Interviewer: The target is a MerR family transcriptional regulator from Paracoccaceae: MTEYFTESQTIAAVIGLSKARLAAFLNADLITSTPSVQGATFRPVDLSRLALLCDLADNFDLDGDALGVVIGLIDQLHTARFHLFAMAEAIEAEPPDLRQRVGARFVGILAV

The starting antibody Fv, numbered sequentially along each chain, is: VH: QVQLQESGGDLVKPGGSLRLSCAASGFFFIIYEMNWVRQAPGKGLEWLSSISEDGSTKNYADSVKGRFTISRDNAKNSLYLQMNSLRAEDTAVYYCARAKPLYYGSVYFDYWGQGTLVTVSS VL: QSALTQPPSASGSPGQSVTISCTGTSSNLVYINFVSWYQQHPGKAPKLMIYEASKRPSGVPDRFSGSKSGNTASLTVSGLQAEDEADYFCSSGANYTTVVFGGGTKLTVL

Modelled complex:
Amino acid sequence: MTEYFTESQTIAAVIGLSKARLAAFLNADLITSTPSVQGATFRPVDLSRLALLCDLADNFDLDGDALGVVIGLIDQLHTARFHLFAMAEAIEAEPPDLRQRVGARFVGILAV
Amino acid sequence: QVQLQESGGDLVKPGGSLRLSCAASGFFFIIYEMNWVRQAPGKGLEWLSSISEDGSTKNYADSVKGRFTISRDNAKNSLYLQMNSLRAEDTAVYYCARAKPLYYGSVYFDYWGQGTLVTVSS
Amino acid sequence: QSALTQPPSASGSPGQSVTISCTGTSSNLVYINFVSWYQQHPGKAPKLMIYEASKRPSGVPDRFSGSKSGNTASLTVSGLQAEDEADYFCSSGANYTTVVFGGGTKLTVL
Repeated sequence: MTEYFTESQTIAAVIGLSKARLAAFLNADLITSTPSVQGATFRPVDLSRLALLCDLADNFDLDGDALGVVIGLIDQLHTARFHLFAMAEAIEAEPPDLRQRVGARFVGILAV
Repeated sequence: QVQLQESGGDLVKPGGSLRLSCAASGFFFIIYEMNWVRQAPGKGLEWLSSISEDGSTKNYADSVKGRFTISRDNAKNSLYLQMNSLRAEDTAVYYCARAKPLYYGSVYFDYWGQGTLVTVSS
Repeated sequence: QSALTQPPSASGSPGQSVTISCTGTSSNLVYINFVSWYQQHPGKAPKLMIYEASKRPSGVPDRFSGSKSGNTASLTVSGLQAEDEADYFCSSGANYTTVVFGGGTKLTVL
């Protein structure tokens, strides 16, 4: 069951997040809320993204446009990693001889 | 069968140096972030260091920063920890562990080696 | 450090349930959503039991469950068996680059 956090719970949970800052992130399309009968809600992964946004903004003094580029690249990296680990898991579920052949091919390709 | 095997633990005098190795097999080593974690006798676990897949990003706990260096050789499926200026409090079993960093703040170690003992004593 | 706090010990009789807590500081509420739990028998390496607060790796019995509320993560071991006697450690990120472990809880099966 996915836990959802209200706006006030989210602000309380994320270091460096304020109501004004959350509104700015929402208005800049840096984060997407989940609609509910009680207003905008946020999942645990959304809280993680908000913490990352705050860290990036505070540690690197990024404006909204630069922050959007950086967070977009981080999103692409996480997606690529997710797909890579899913492929690795699928291969690891195969018999040992197939795993060995694919692994040897993979290493050979990367040695170029 | 995922395997991680540490080696290089030894008895060393204070101020000495030691290099630990971790040999990996049974998985695609080059796609995982690798970590060192230690455990002093009768004590809890202490995270020490991490290294990214390509070796470009290295992180250290404050307790070892400046004294320990993590590295990896992806051609040899091997992880290393160079330990310099060793102190008595560095006496511990040293584990290597792998991680999949999928979300900000989400770090967990799904496979661990059996550990190698480092003893720092006069 | 703003570490994860665990009780040093816990106990239960066979067949009972035991809950081990892992409490972070208020400044780390985001990271409690991604706590992992490790079981360690004497002389052995740690073994991952729970990741991302409540997910179980393949091969871990479903009598091990993880949950969280506020700033506290919990590991619950139901249907206690003798082999559950071990040390249990929680872990989470301390920031985006570093990791912290709790002090550990020794679980005794009476």

Designer: All structures and outcomes here are model predictions, untested by experiment.

Interviewer: Does heavy-chain I31F+Y103R favour or disfavour binding?

Designer: It is predicted to disfavour binding strongly. In CDR-H1, Ile31 rests against target Leu84, Phe85 and Phe106, while Tyr103 in CDR-H3 has no steady contact. The candidate cannot be placed confidently, so contacts cannot explain the loss.

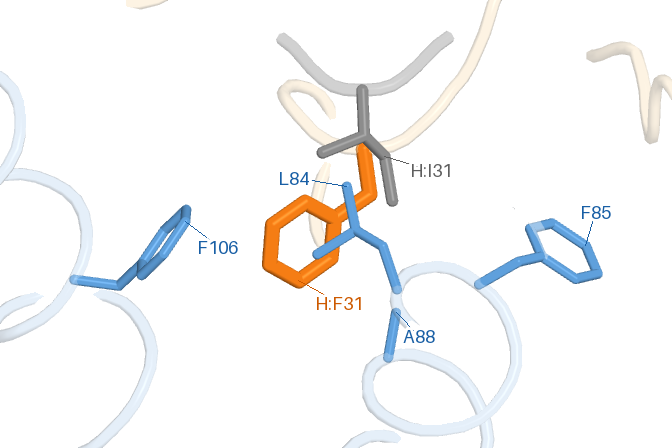
Heavy-chain I31F by target Leu84, Phe85 and Phe106, with the old side chain gray, the new orange and the target blue. These views use one predicted model apiece and draw its polar contacts as dashes; the text follows the consensus of the predictions, so the two can differ.

Interviewer: If the baseline acquires heavy-chain P101Y with light-chain F34Y+V99Y, which way does binding move?

Designer: Downward, in the prediction. Heavy-chain Tyr101 still touches target Arg81, with a new hydrogen bond replacing proline's backbone one. Light-chain position 34 stays against target Ser48, and 99 has no stable contact either way. Such similar contacts leave the decline unexplained.

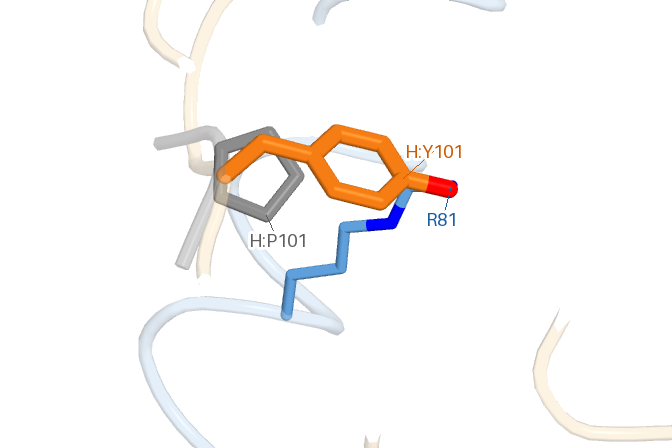
Heavy-chain P101Y beside target Arg81.

Interviewer: Does heavy-chain L102T+Y104H make the association less stable?

Designer: Yes, the modelled association weakens. Leu102 lies against target Arg81 and Phe85, whereas threonine only grazes His78. Tyr104 hydrogen-bonds to target Ser48 and Asp55 and touches Ala51 and Leu52; histidine keeps only packing against Ser48. The smaller side chains probably cover too little surface.

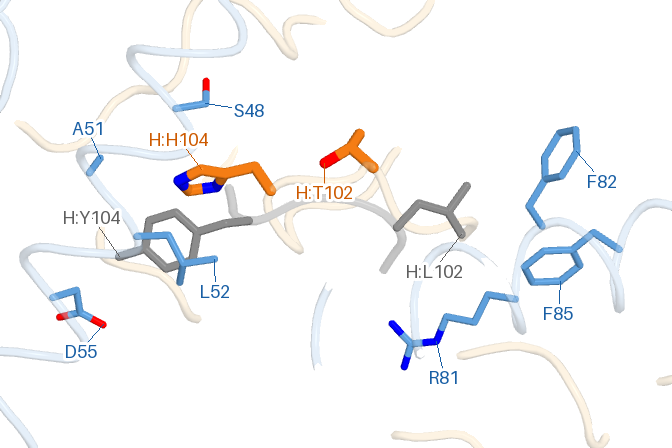
Heavy-chain L102T+Y104H with target Ser48, Leu52, Asp55, Arg81 and Phe85.

Interviewer: How does heavy-chain I31F+E53Y affect affinity?

Designer: Predicted affinity decreases. Besides replacing Ile31, this removes the charge that lets Glu53 in CDR-H2 form a salt bridge with target Arg81. No reliable pose emerges, so either change could be responsible.

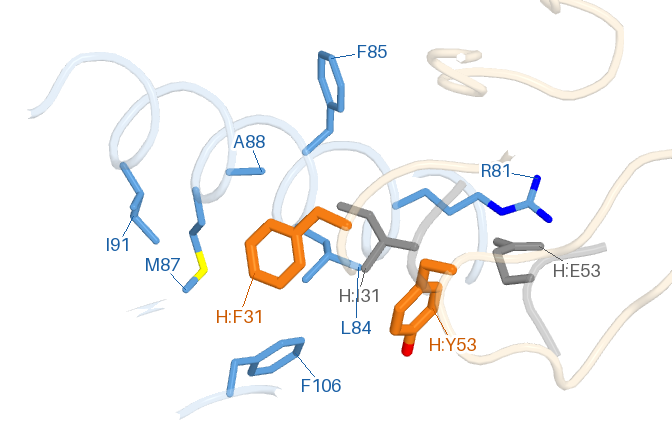
Heavy-chain I31F+E53Y near target Arg81, Leu84, Phe85 and Phe106.

Interviewer: With heavy-chain I31H and light-chain L29Y, does the antibody hold on as well?

Designer: No, it is expected to hold far less well. The baseline's light-chain Leu29 touches target Ala13, but the candidate's pose is uncertain. Every ring tried at heavy-chain 31 accompanies a loss, suggesting that this hydrophobic patch prefers a compact aliphatic residue, though none is tried alone.

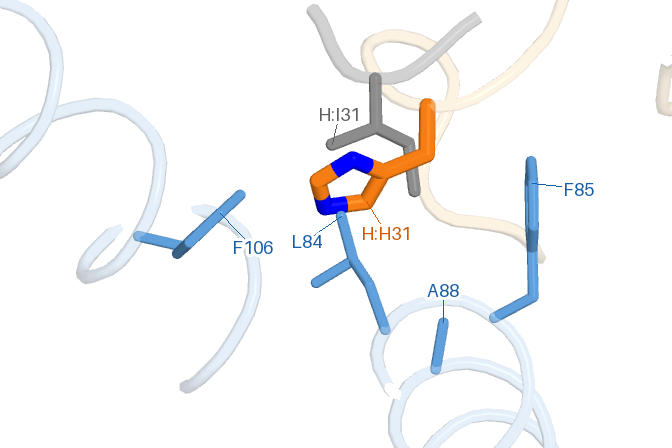
Heavy-chain I31H among target Leu84, Phe85 and Phe106.

Interviewer: Is heavy-chain P101E+Y103P with light-chain V99Y a tighter or looser binder?

Designer: Tighter, by prediction, and all three changes enter the baseline. Heavy-chain Glu101 replaces proline's backbone hydrogen bond to target Arg81 with a salt bridge and also touches Phe85. Pro103 meets target Val45, where tyrosine had no steady partner. Light-chain Tyr99 still has none.

Elsewhere in the heavy chain, Ile31 gains a backbone hydrogen bond to target Arg81 and Tyr104 reaches Val45 and Arg49, while Lys100 and Leu102 lose their packing. Charge pairing and a reshaped CDR-H3 plausibly outweigh those losses.

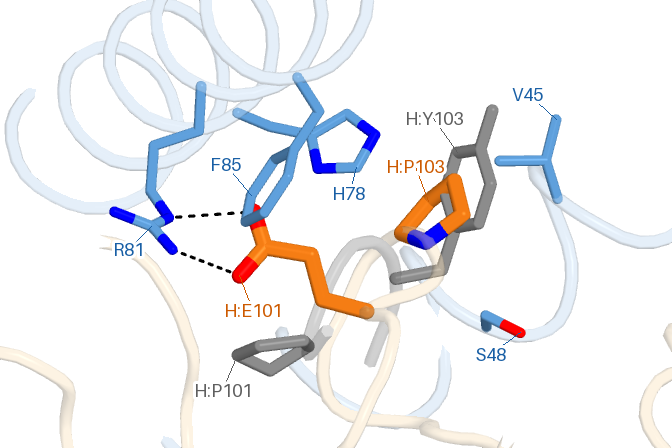
Heavy-chain P101E+Y103P with target Val45, Arg81 and Phe85.

Interviewer: Does light-chain V35L+A94L help or hinder binding?

Designer: It helps in the model, and both changes are kept. Neither position, in CDR-L1 and CDR-L3 respectively, steadily touches the target before or after. The leucines might support the loops, but the contacts offer no explanation.

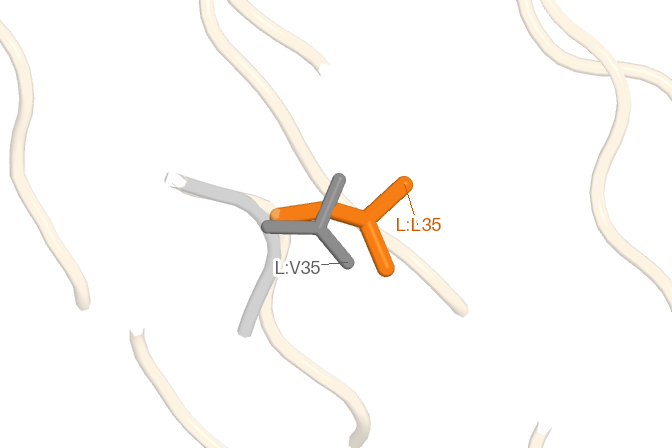
Light-chain V35L, with no target residue close enough to draw.

Interviewer: Suppose the baseline takes heavy-chain E101M+P103V. Where does binding go?

Designer: Sharply downward, the model predicts. Methionine loses the salt bridge and Phe85 contact, only brushing target Arg81. Valine leaves target Val45 and skims His78. Heavy-chain Tyr104 also loses packing against target Val45 and Ser48, suggesting that the acid and proline together position the loop.

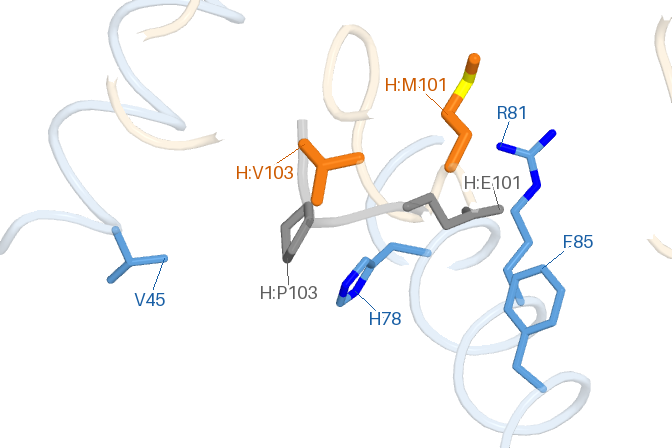
Heavy-chain E101M+P103V with target Val45, His78, Arg81 and Phe85.

Interviewer: Does heavy-chain I30F+P103L destabilise the complex?

Designer: Yes, predicted stability falls steeply. Phe30 keeps isoleucine's contacts with target Phe106 and Leu110 and adds Val107; Leu103 keeps Val45 and adds His78. Heavy-chain Glu101, however, leaves target Phe85. The extra packing may not compensate for losing proline's backbone constraint.

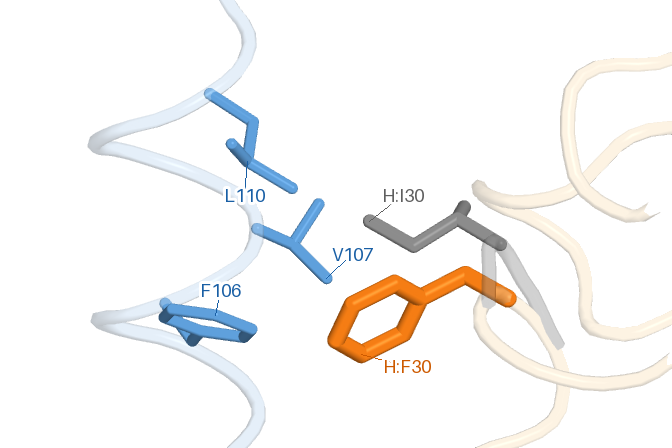
Heavy-chain I30F against target Phe106, Val107 and Leu110.

Interviewer: What does light-chain S27R+Y31W do to affinity?

Designer: Nothing discernible in the prediction, so the baseline stands. Arg27 settles against target Ile15, which serine only grazed, while Trp31 loses tyrosine's faint contact with target Ala51. These CDR-L1 positions appear peripheral.

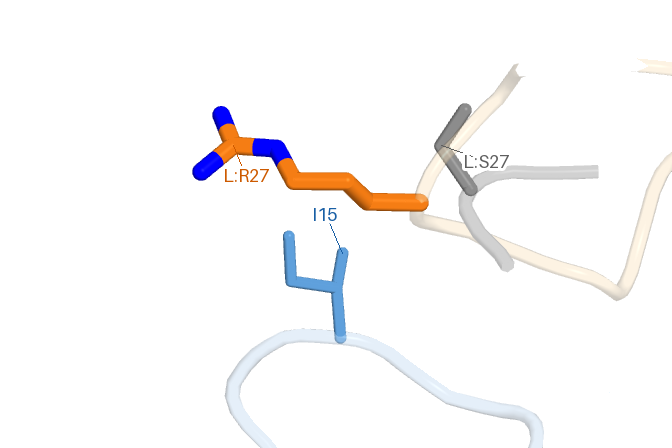
Light-chain S27R beside target Ile15.

Interviewer: Is the grip maintained with heavy-chain Y104T and light-chain N33Y?

Designer: No, the modelled grip is much weaker. Heavy-chain Tyr104 now sits among target Val45, Ser48, Arg49, Leu52, Ile74 and His78, hydrogen-bonding to Arg49 and Asp75. Threonine manages only Val45 and a backbone hydrogen bond to Ser48, probably leaving that pocket underfilled. Light-chain Tyr33 retains asparagine's contacts with target Phe5 and Pro44 and adds a hydrogen bond to Glu3, without rescuing the candidate.

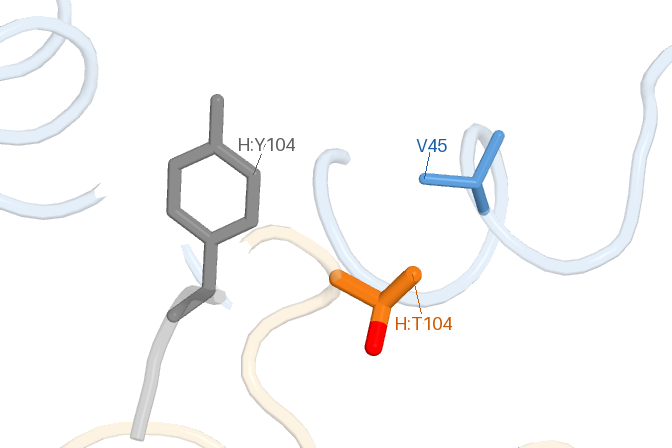
Heavy-chain Y104T near target Val45, with the old binder laid onto the new pose.

Interviewer: Relative to the baseline, is light-chain I32L+A53V tighter or looser?

Designer: It is computed to be tighter and becomes the baseline. Neither position, in CDR-L1 and CDR-L2, makes steady target contact before or after. However, light-chain Tyr96 gains hydrogen bonds to the backbone of target Ala51 and Leu52, while heavy-chain Tyr104 loses its bond to Asp75. The benefit may come indirectly from loop repositioning.

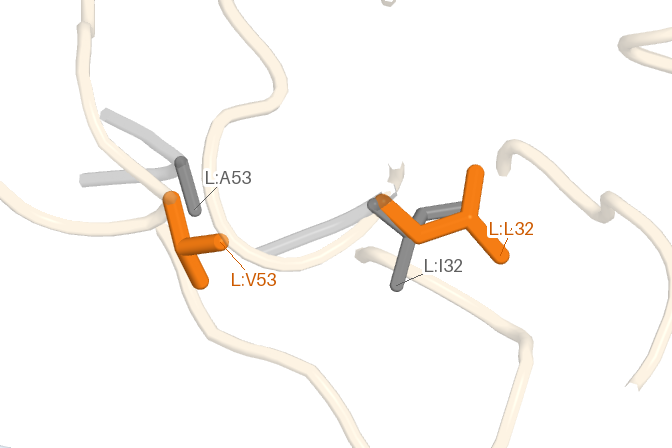
Light-chain I32L+A53V, with no target residue near enough to show.

Interviewer: Is binding favoured by heavy-chain P103L with light-chain N33I?

Designer: It is heavily disfavoured in the model. Heavy-chain Leu103 again adds target His78 to Val45, and light-chain Ile33 keeps Pro44 but swaps Phe5 for Leu47. Despite new contacts nearby, heavy-chain Glu101 leaves target Phe85 and heavy-chain Ile31 loses its hydrogen bond to Arg81. That fits a shaping role for proline, without isolating it.

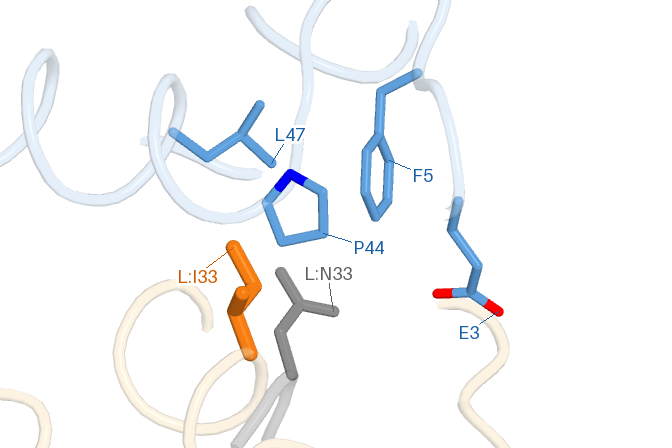
Light-chain N33I with target Phe5, Pro44 and Leu47.

Interviewer: Which direction would heavy-chain F28V+Y104F take binding?

Designer: Downward, going by the prediction. Phe28 in CDR-H1 covers target Ala88, Ile91 and Gly103; valine instead touches Phe106 and makes a backbone hydrogen bond to Glu92. Phe104 keeps much of tyrosine's packing and gains a backbone bond to target His78, but loses Val45, Ile74 and the Arg49 hydrogen bond. The missing hydroxyl may matter, as may the smaller residue at 28.

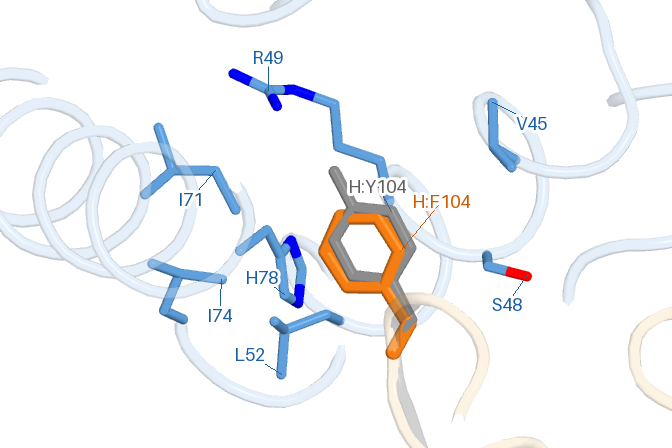
Heavy-chain Y104F among target Val45, Arg49, Leu52, Ile74 and His78.

Interviewer: Does heavy-chain F28L+Y104H reduce the association's stability?

Designer: Yes, greatly, as modelled. Leu28 touches target Gly103 and Phe106 but gives up Ala88 and Ile91. His104 hydrogen-bonds to target Asp75, yet packs only against His78. New polar contacts with target Glu92 apparently cannot replace the lost aromatic packing.

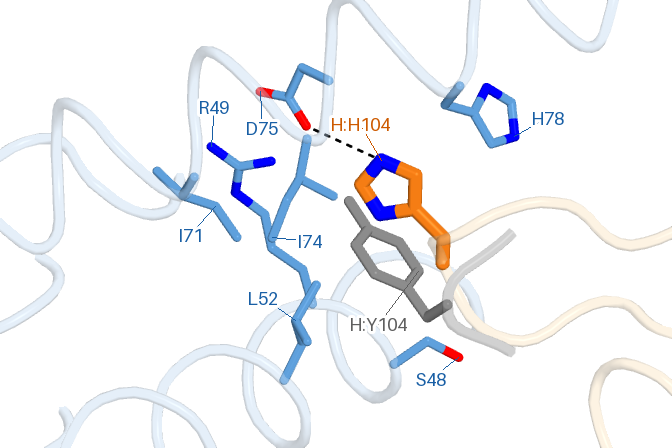
Heavy-chain Y104H with target Arg49, Leu52, Asp75 and His78.

Interviewer: Which design comes out best overall?

Designer: The one carrying heavy-chain P101E+Y103P and light-chain I32L+V35L+A53V+A94L+V99Y. It has a confidently modelled interface and is predicted to bind far better than the start: VH: QVQLQESGGDLVKPGGSLRLSCAASGFFFIIYEMNWVRQAPGKGLEWLSSISEDGSTKNYADSVKGRFTISRDNAKNSLYLQMNSLRAEDTAVYYCARAKELPYGSVYFDYWGQGTLVTVSS VL: QSALTQPPSASGSPGQSVTISCTGTSSNLVYLNFLSWYQQHPGKAPKLMIYEVSKRPSGVPDRFSGSKSGNTASLTVSGLQAEDEADYFCSSGLNYTTYVFGGGTKLTVL

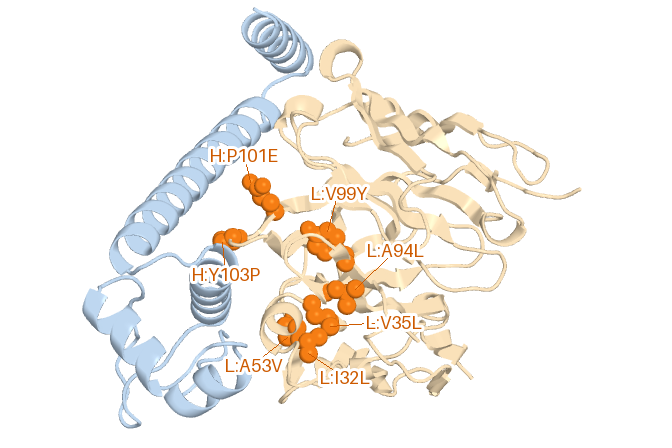
The final complex, with the target pale blue, the binder pale orange and the changed side chains as orange spheres.

Interviewer: What does this target want from a binder?

Designer: In the heavy chain, the predictions favour acids at 53 and 101 flanking target Arg81, proline at 103 against Val45, and tyrosine at 104 filling the pocket around Arg49, Leu52 and His78. Phe28, Ile30, Ile31 and Tyr32 supply hydrophobic cover for the target surface from Leu84 to Leu110.

In the light chain, they favour hydrophobic Leu29 and Val30 against target Ala13, Val14 and Leu47, Asn33 and Phe34 by Pro44, framework Lys68 pairing with Glu3, and Tyr96 hydrogen-bonding to the target backbone. Aliphatic changes away from direct contact can also help.

They disfavour rings at heavy-chain 31, smaller residues at 28 or 104, and giving up Glu101 or Pro103. Because every candidate combines changes, these preferences remain inferences.